# Minibinder mutations against soluble inorganic pyrophosphatase

The target is soluble inorganic pyrophosphatase from Mesangiospermae.

Target sequence: MGGPVRHQQTRLVPLVLGGRLPSLAAATWRVAPPASSSSGDETSIGQGMSEEDKTAAAEQPKRAPKLNERILSSLSRRSVAAHPWHDLEIGPGAPAVFNVVVEITKGSKVKYELDKKTGLIKVDRVLYSSVVYPHNYGFIPRTLCEDNDPMDVLVLMQEPVIPGSFLRARAIGLMPMIDQGEKDDKIIAVCADDPEYRHYNDISELSPHRLQEIKRFFEDYKKNENKEVAVDAFLPATTARDAIQYSMDLYAQYILQSLRQ

Starting binder sequence: DWDEEEEKEVKKLKKQLKKALRRLMKNPDNAKEFYEVAKKIIRELFKFASSNRRARKLFELVLFVAEMVLGGDFDKKEFREKLKKIDKI

Here is the predicted structure of the unmutated complex.
């Protein structure tokens, strides 16, 4: 099996992602500037239910006085739901250094994942076995892979961080992976702000034991679910950066494709 | 300091957009080239926070022009107005 490994790029030639995601991403990104909901809130809803109707005022909800625009803007964003996949920046150093939204904390038996509809980090399941995630795990915002998910990252650092945490990482390698017959490659990165890890530049600099631990976890974590995962040899940081760059290109292309007639 | 680097990058992307727009105005057959430039500009803009006001304005302008190009109905008056707007971003 020793052929050159450009699988990620070949698999990422999706040709036709469809335009389904770009319209959501574009709308979410553009919605941040308008303050129209705050001005509309003062005029539209209140007109039908006159807040000063004295006969019903005693049982009217104890609505606070008119909310200021800062609070209304926050409520509007809440109803449109900020989405960590679409609304957070990749980072100016991408693809070498980039931001990660952590889904699953180091040491967790709980498999959290992004809910693509709401943007919340939700519980997917509790793992069956005694295995736990060996490192913090999440995704790179504003990236897209062929499976219509953002690019996944395992972040090596000293400490666990809570799900939803936003951190800065540097790619050091790529872990090619087949999950139930489908490619599901992972970026291996270090936390760029962790003094213990920030000096690593390539996966070859890690001890073989750390790599074996990661590989063993991903091969085994679905074993009690009667699912098989195969992990290939780790690939260097240059390959990881290429994969990230490609996932950034796919996301941008998806945004533009949402503009088609 | 990311703020200074972000502003330098936005200025660079502004220049790229202006150049692509001028080429499109000279010859509408450059629409495919414009589309590829727009994609690259958007990719770079996604590196920035949504709170970066200039990056957001540039992104919105790129999307507007790309939509006009995809529609195939080129309006030189609107293009000239957008070129002026780029300078103010």
């Amino acid at each position: 099996m020793g052929g050159p490994v450009r699988h990620q790029q070949t698999r990422l030639v999706p040709l036709v992602l469809g335009g389904r995601l770009p319209s959501l991403a574009a709308a979410t990104w553009r919605v941040a500037p308008p303050a129209s909901s705050s001005s509309g809130d003062e005029t539209s809803i209140g007109q039908g239910m006159s807040e000063e109707d004295k006969t019903a005022a005693a049982e009217q909800p104890k609505r606070a006085p008119k909310l200021n625009e800062r609070i209304l803007s926050s409520l509007s964003r809440r109803s449109v739901a900020a989405h960590p996949w679409h609304d957070l920046e990749i980072g100016p150093g991408a693809p070498a250094v980039f931001n990660v939204v952590v889904e699953i904390t180091k040491g967790s038996k709980v498999k959290y994942e992004l809910d693509k509809k709401t943007g919340l980090i939700k519980v997917d399941r509790v793992l069956y076995s005694s295995v736990v995630y060996p490192h913090n795990y999440g995704f790179i915002p504003r990236t897209l892979c062929e499976d219509n998910d953002p690019m996944d990252v395992l972040v090596l650092m000293q400490e666990p961080v809570i799900p939803g945490s936003f951190l800065r990482a540097r790619a050091i390698g790529l872990m090619p992976m087949i999950d139930q017959g489908e490619k599901d490659d992972k970026i291996i990165a270090v936390c760029a702000d962790d003094p213990e890890y920030r000096h690593y530049n390539d996966i070859s600099e890690l001890s073989p034991h750390r790599l074996q631990e990661i590989k063993r976890f991903f091969e085994d974590y679905k074993k009690n679910e009667n699912k098989e995962v195969a992990v290939d040899a780790f690939l260097p940081a240059t390959t990881a950066r290429d994969a990230i760059q490609y996932s950034m290109d796919l996301y941008a292309q998806y945004i533009l494709q949402s503009l088609r007639q | 300091d990311w703020d200074e680097e972000e502003e330098k990058e936005v200025k660079k992307l502004k220049k790229q957009l202006k150049k692509a727009l001028r080429r499109l105005m000279k010859n509408p057959d450059n629409a495919k080239e414009f589309y590829e430039v727009a994609k690259k500009i958007i990719r770079e803009l996604f590196k920035f926070a949504s709170s970066n006001r200039r990056a957001r304005k540039l992104f919105e302008l790129v999307l507007f022009v790309a939509e006009m190009v995809l529609g195939g109905d080129f309006d030189k008056k609107e293009f000239r107005e957008k070129l002026k707007k780029i300078d103010k971003i």

All structures and binding outcomes described here are computed rather than measured.

## K39T+F46L+S50D

Variant K39T+F46L+S50D is predicted to behave as a poorer binder than the starting design, which remains the running best. Binder Thr39 keeps target Ala252 and Gln253 but loses Leu256. Leu46 retains the packing of Phe46 without its backbone hydrogen bonds to target Ile90 and Arg142. Asp50 gains a salt bridge to target Arg142 and a hydrogen bond to Glu89, at the price of lying near that like charge. The pose shifts, and no single mutation can be blamed.

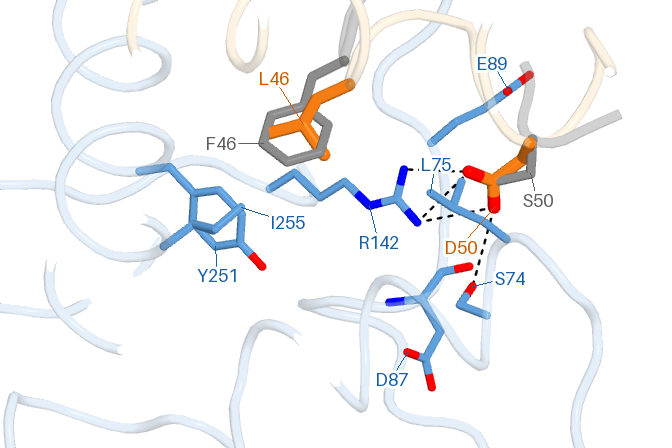
F46L and S50D near target Glu89, Arg142, Tyr251 and Ile255, with the old binder laid onto the new pose (old side chains gray, new ones orange, target residues blue). Each close-up shows one of several predicted models, with close polar atoms joined by dashes; the text follows the consensus of the predictions, so the two can differ.

## F48R+R56V+F59W

The F48R+R56V+F59W variant is predicted to bind far more weakly than the running best and is not kept. Before mutation, the backbone of binder Phe48 hydrogen-bonds to target Arg142, Phe59 grazes target Ile255, and Arg56 has no persistent contact. The variant cannot be placed reliably on the target, so its contacts offer no explanation.

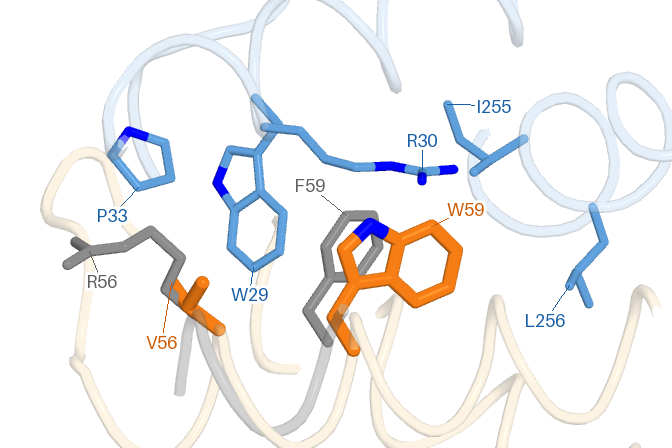
F59W and R56V laid onto the earlier design's pose, with target Trp29, Ile255 and Leu256.

## L63H

The modelled complex with the binder bearing L63H is likely looser than with the running best, and the mutation is dropped. In the binder's third helix, His63 meets target Leu259 just as Leu63 does, although the pose shifts. A polar imidazole is plausibly a poorer partner for this hydrophobic side chain than a leucine.

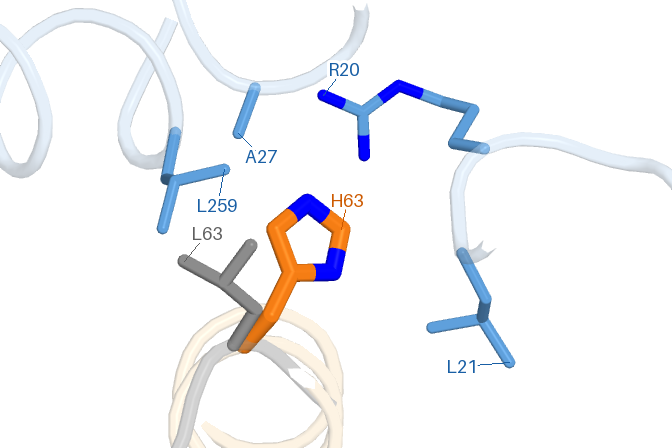
L63H with target Leu21 and Leu259, the old binder laid onto the new pose.

## F46L

F46L alone is flagged as probably having no effect on predicted affinity, and the running best stands. Binder Leu46, in the second helix, preserves the backbone hydrogen bonds to target Ile90 and Arg142 and still lies against Arg142 and Tyr251, but no longer reaches Ile255. Binder Ser50 picks up target Glu89, while Lys47 loses its packing with Gly91 and Pro92. The aromatic ring appears dispensable, and F46L alone does not account for the loss seen with K39T+F46L+S50D.

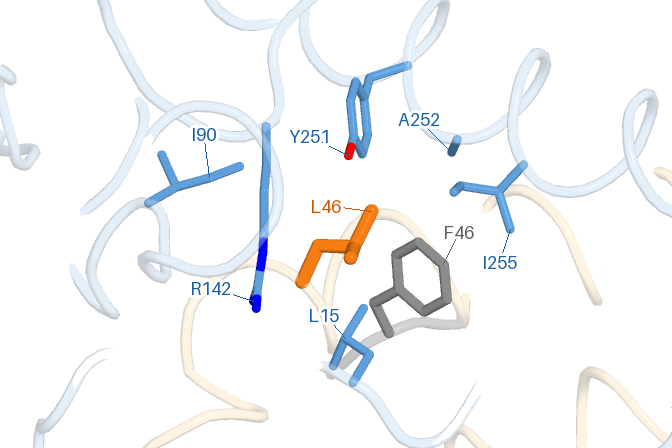
F46L among target Ile90, Arg142, Tyr251, Ala252 and Ile255.

## E9R+F59Y

The predictions mark E9R+F59Y as probably a better binder, and it becomes the running best. Glu9, in the binder's first helix, has no lasting target contact, whereas Arg9 hydrogen-bonds to the backbone of target Pro92. Tyr59, like Phe59, only brushes target Ile255. In the shifted pose, binder Ala38 meets target Leu256 and Phe46 adds packing with Ile90. The long arginine donor is an attractive explanation, but the two mutations are not separated.

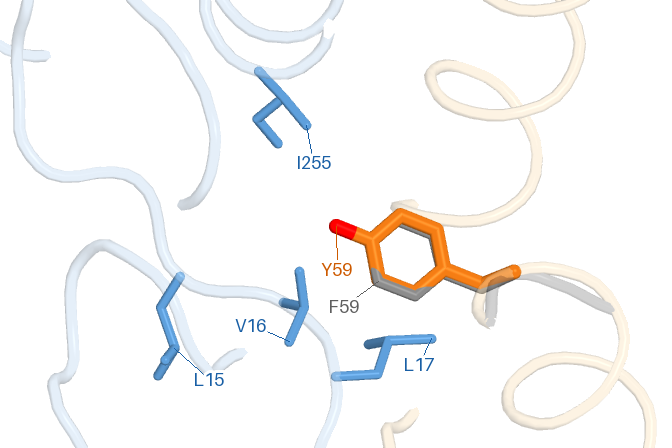
F59Y with target Leu15, Val16, Leu17 and Ile255, the old binder laid onto the new pose.

## L70F+E78D

Variant L70F+E78D behaves in the model as a binder equivalent to the running best and is not retained. Binder Leu70 makes only light contact with target Leu256 and Arg260 in the current pose, while the larger Phe70 rests against both and against Leu259. Position 78, in the binder's fourth helix, stays clear of the target with either acid. The extra packing brings no evident benefit.

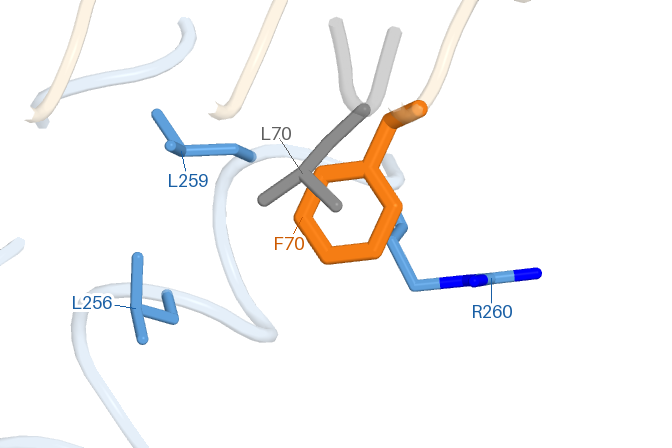
L70F beside target Leu256, Leu259 and Arg260.

## A49M

The A49M variant is predicted to be a stronger binder than the running best and replaces it. Ala49, in the loop after the binder's second helix, skims target Glu89, and Met49 makes similarly slight contact with Glu89 and Arg142. The larger differences lie elsewhere. Binder Ile42 gains target Ile255, Phe46 gains Ala252, and Ser50 hydrogen-bonds to the Asp87 backbone. Losses include the hydrogen bond from binder Phe46 to target Arg142 and the contact of Ala38 with Leu256. Methionine may therefore act indirectly, by changing how the binder is seated.

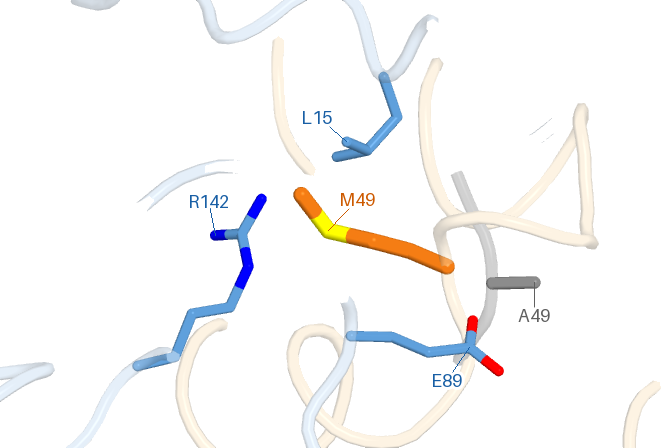
A49M with target Leu15, Glu89 and Arg142, the old binder laid onto the new pose.

## Y35M+I41V+S50D

The complex with the binder bearing Y35M+I41V+S50D is expected to be tighter than with the running best, and all three mutations are carried forward. Flexible binder Met35 settles against target Leu256, which Tyr35 only grazes in the preceding pose. Position 41 has no steady target contact as isoleucine or valine. Binder Asp50 keeps the hydrogen bonds of Ser50 with target Glu89, loses the one to Asp87 and adds a salt bridge to Arg142. Binder Glu67 also gains target Leu259.

The salt bridge may offset the nearby negative charge of Glu89. However, it also forms in the weaker K39T+F46L+S50D variant, so it does not guarantee a gain, and the credit belongs to the combination.

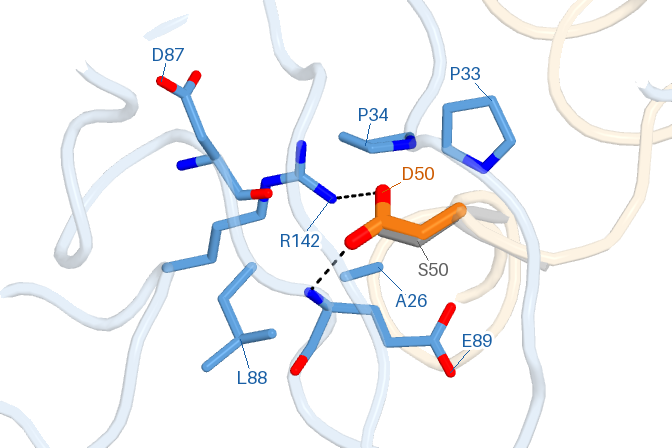
S50D near target Asp87, Leu88, Glu89 and Arg142, the old binder laid onto the new pose.

## F48Y

F48Y is flagged as probably neutral for predicted affinity and is not adopted. Binder Phe48 now lies only loosely against target Glu89 and Pro92, and Tyr48 makes fuller contact with Pro92. Aromatic rings suit proline surfaces, but the added hydroxyl finds no hydrogen-bond partner on the target.

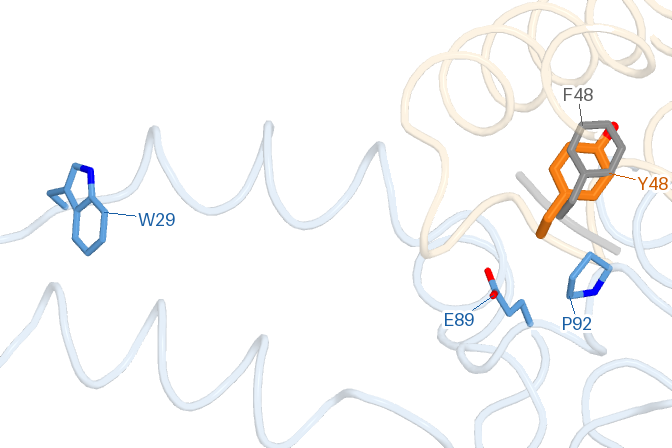
F48Y near target Trp29, Glu89 and Pro92.

## E6G+M49K

The predictions mark E6G+M49K as a much worse binder, and the running best is unchanged. Binder Glu6 lightly contacts target Pro92, as Met49 does Glu89 and Arg142, but the variant yields no trustworthy pose. Glycine could destabilize the binder's first helix, and lysine could be repelled by target Arg142. Neither possibility is tested alone.

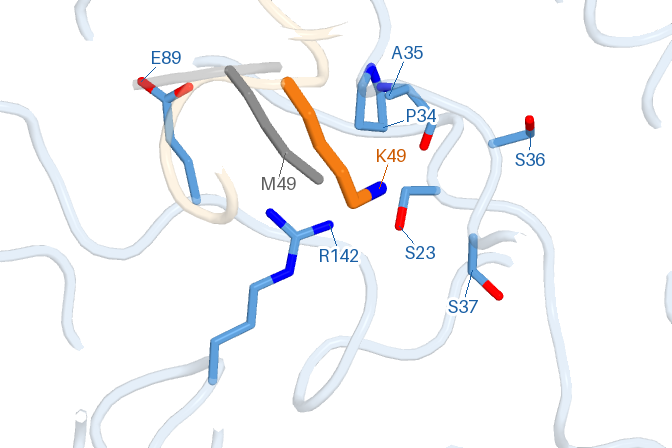
M49K laid onto the earlier design's pose, with target Glu89 and Arg142.

## E6M+K39T

Variant E6M+K39T is predicted to behave much like the running best, which stays in place. Binder Met6 lies more fully against target Pro92 than Glu6 does. The short Thr39 again keeps target Ala252 and Gln253 but gives up Leu256. The two effects may cancel, or both may be small.

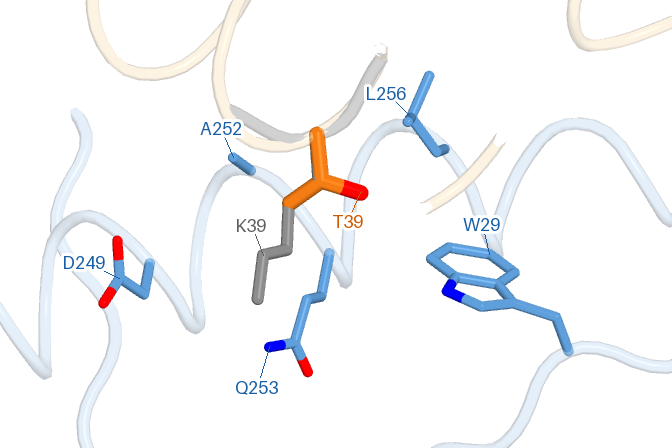
K39T with target Ala252, Gln253 and Leu256, the old binder laid onto the new pose.

## R56Y+L63H

The R56Y+L63H variant is computed to be a weaker binder than the running best and is set aside. Binder position 56 makes no steady contact with either side chain. Leu63 sits lightly against target Ile255, Leu256 and Leu259, whereas His63 engages Leu259 alone, and binder Glu67 loses its contact with that residue. Since L63H also lowers predicted binding by itself, a polar ring beside this hydrophobic patch is the likelier cause.

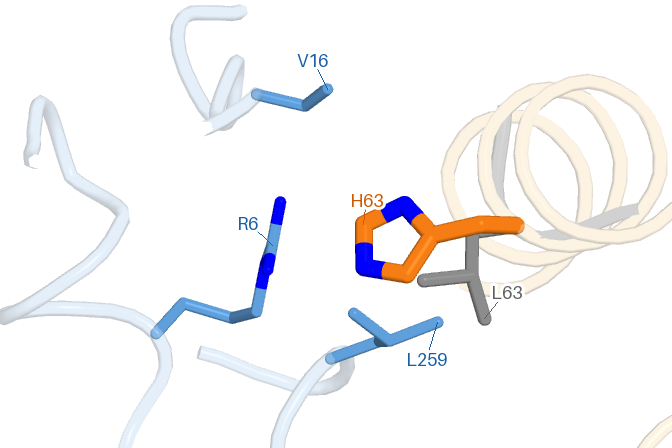
L63H with target Val16 and Leu259, the old binder laid onto the new pose.

## R53E

The modelled complex with the binder bearing R53E is likely no different in strength from that of the running best, which is retained. Neither Arg53 nor Glu53, in the binder's third helix, contacts the target persistently, which probably explains why the charge reversal is tolerated.

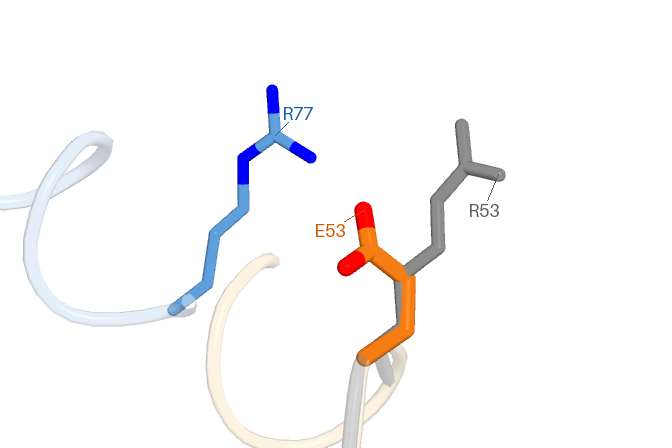
R53E with target Arg77, the old binder laid onto the new pose.

## K39N+F46Q+L63V

K39N+F46Q+L63V is flagged for a large predicted loss of affinity and is discarded. Binder Asn39 still meets target Ala252 and Leu256 and hydrogen-bonds to the Gln253 backbone, while Val63 contacts Leu259 alone. Gln46 keeps the backbone hydrogen bond with target Ile90 and the contacts with Arg142 and Tyr251, but loses the packing of Phe46 with Ile90, Ala252 and Ile255. Binder Ile42 also loses Ile255, and Arg56 approaches the like charge of target Arg142. Given that leucine is tolerated at 46, the polarity of glutamine is a reasonable suspect, though it is not isolated.

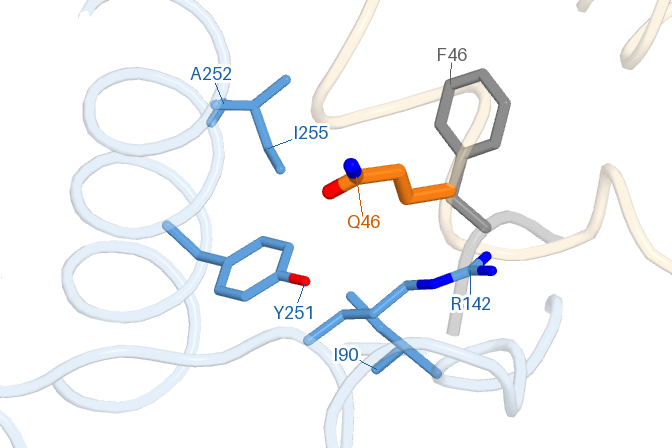
F46Q among target Ile90, Arg142, Tyr251, Ala252 and Ile255.

## E67K

The predictions mark E67K as probably a neutral change, and it is not carried forward. Binder Lys67 lies against target Leu259, as Glu67 does. That contact presumably uses the aliphatic stem common to both side chains, leaving the terminal charge unimportant.

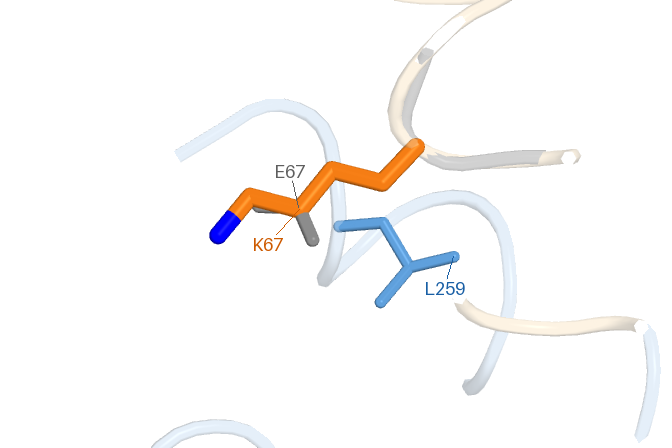
E67K beside target Leu259, the old binder laid onto the new pose.

## E67D

Variant E67D is expected to behave as a binder on a par with the running best, which is kept. The shorter binder Asp67 gives up target Leu259 and forms a salt bridge and a backbone hydrogen bond with Arg260. Trading packing for these polar contacts appears to be an even exchange.

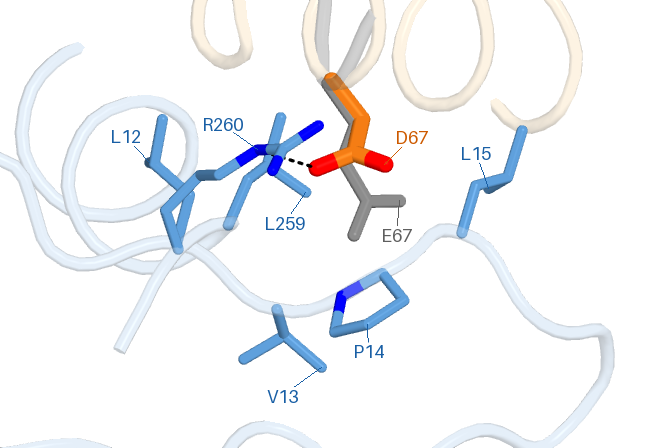
E67D near target Leu259 and Arg260, the old binder laid onto the new pose.

## K47L+M49W+L70Y

The K47L+M49W+L70Y variant is predicted to bind far more weakly than the running best and is not adopted. Binder Leu47 keeps the backbone hydrogen bond with target Gly91 and meets Ile90, but loses the packing of Lys47 with Ala94 and Met248 and its hydrogen bond to the Ala94 backbone. Trp49 presses against target Arg142, and Tyr70 adds Leu24 and Leu256 to the Leu259 and Arg260 contacts of Leu70. In the shifted pose, binder Phe46, Asp50 and Glu67 lose packing with target Ala252, Glu89 and Leu259, respectively. Removing the lysine donor or crowding the loop with tryptophan could each contribute.

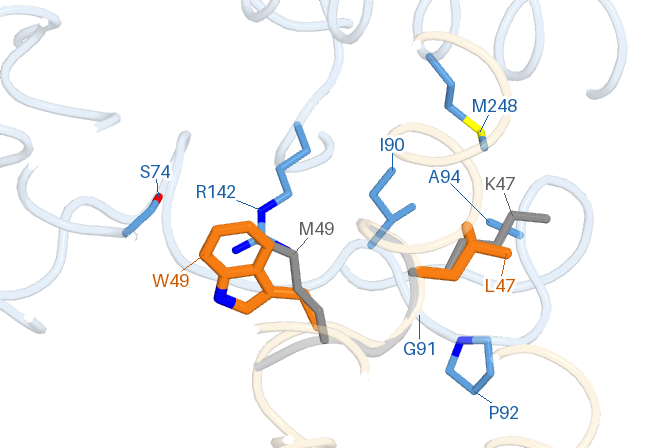
K47L and M49W near target Ile90, Gly91, Ala94, Arg142 and Met248, the old binder laid onto the new pose.

## Final design

The best design overall carries E9R+Y35M+I41V+A49M+S50D+F59Y. It is predicted to bind far better than the starting design, and its interface is modelled with confidence.

Final binder sequence: DWDEEEEKRVKKLKKQLKKALRRLMKNPDNAKEFMEVAKKVIRELFKFMDSNRRARKLYELVLFVAEMVLGGDFDKKEFREKLKKIDKI

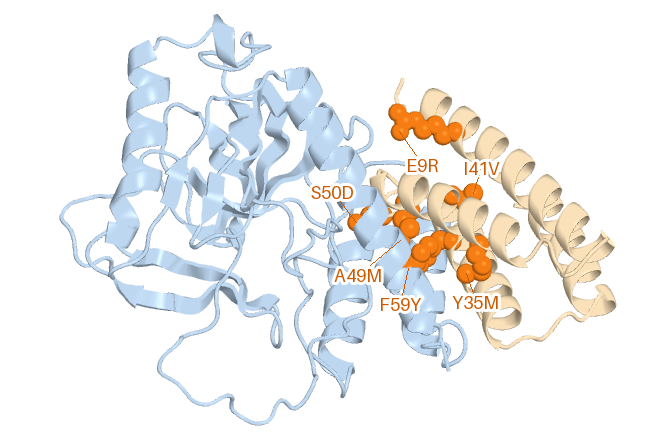
The whole final complex, with the target pale blue, the binder pale orange and the side chains that differ from the start as orange spheres.

## What the predictions favor for this target

Along the target helix spanning Met248 to Leu259, the predictions favor nonpolar packing from binder Met35, Ile42, Phe46 and Leu70 and from the stem of Lys39, with Arg43 forming a salt bridge to target Asp249. Position 46 accepts phenylalanine or leucine, and leucine is the best of the residues tried at 63.

The target loop from Glu89 to Ala94 calls for hydrogen bonds, many involving the backbone. These come from binder Arg9, Phe46, Lys47, Asp50 and Ser51, while Trp2 rests against target Pro92 and Asp50 pairs with Arg142. Methionine is favored at binder position 49 and is the only mutation shown to improve the prediction by itself.

Charge matters little at binder positions 53 and 67, and added packing at 48 or 70 brings no clear gain. The clearest substitution to avoid is histidine at 63. Glycine at 6, glutamine at 46, leucine at 47, arginine at 48, and lysine or tryptophan at 49 also warrant caution, although each appears only within a combination predicted to bind much more weakly.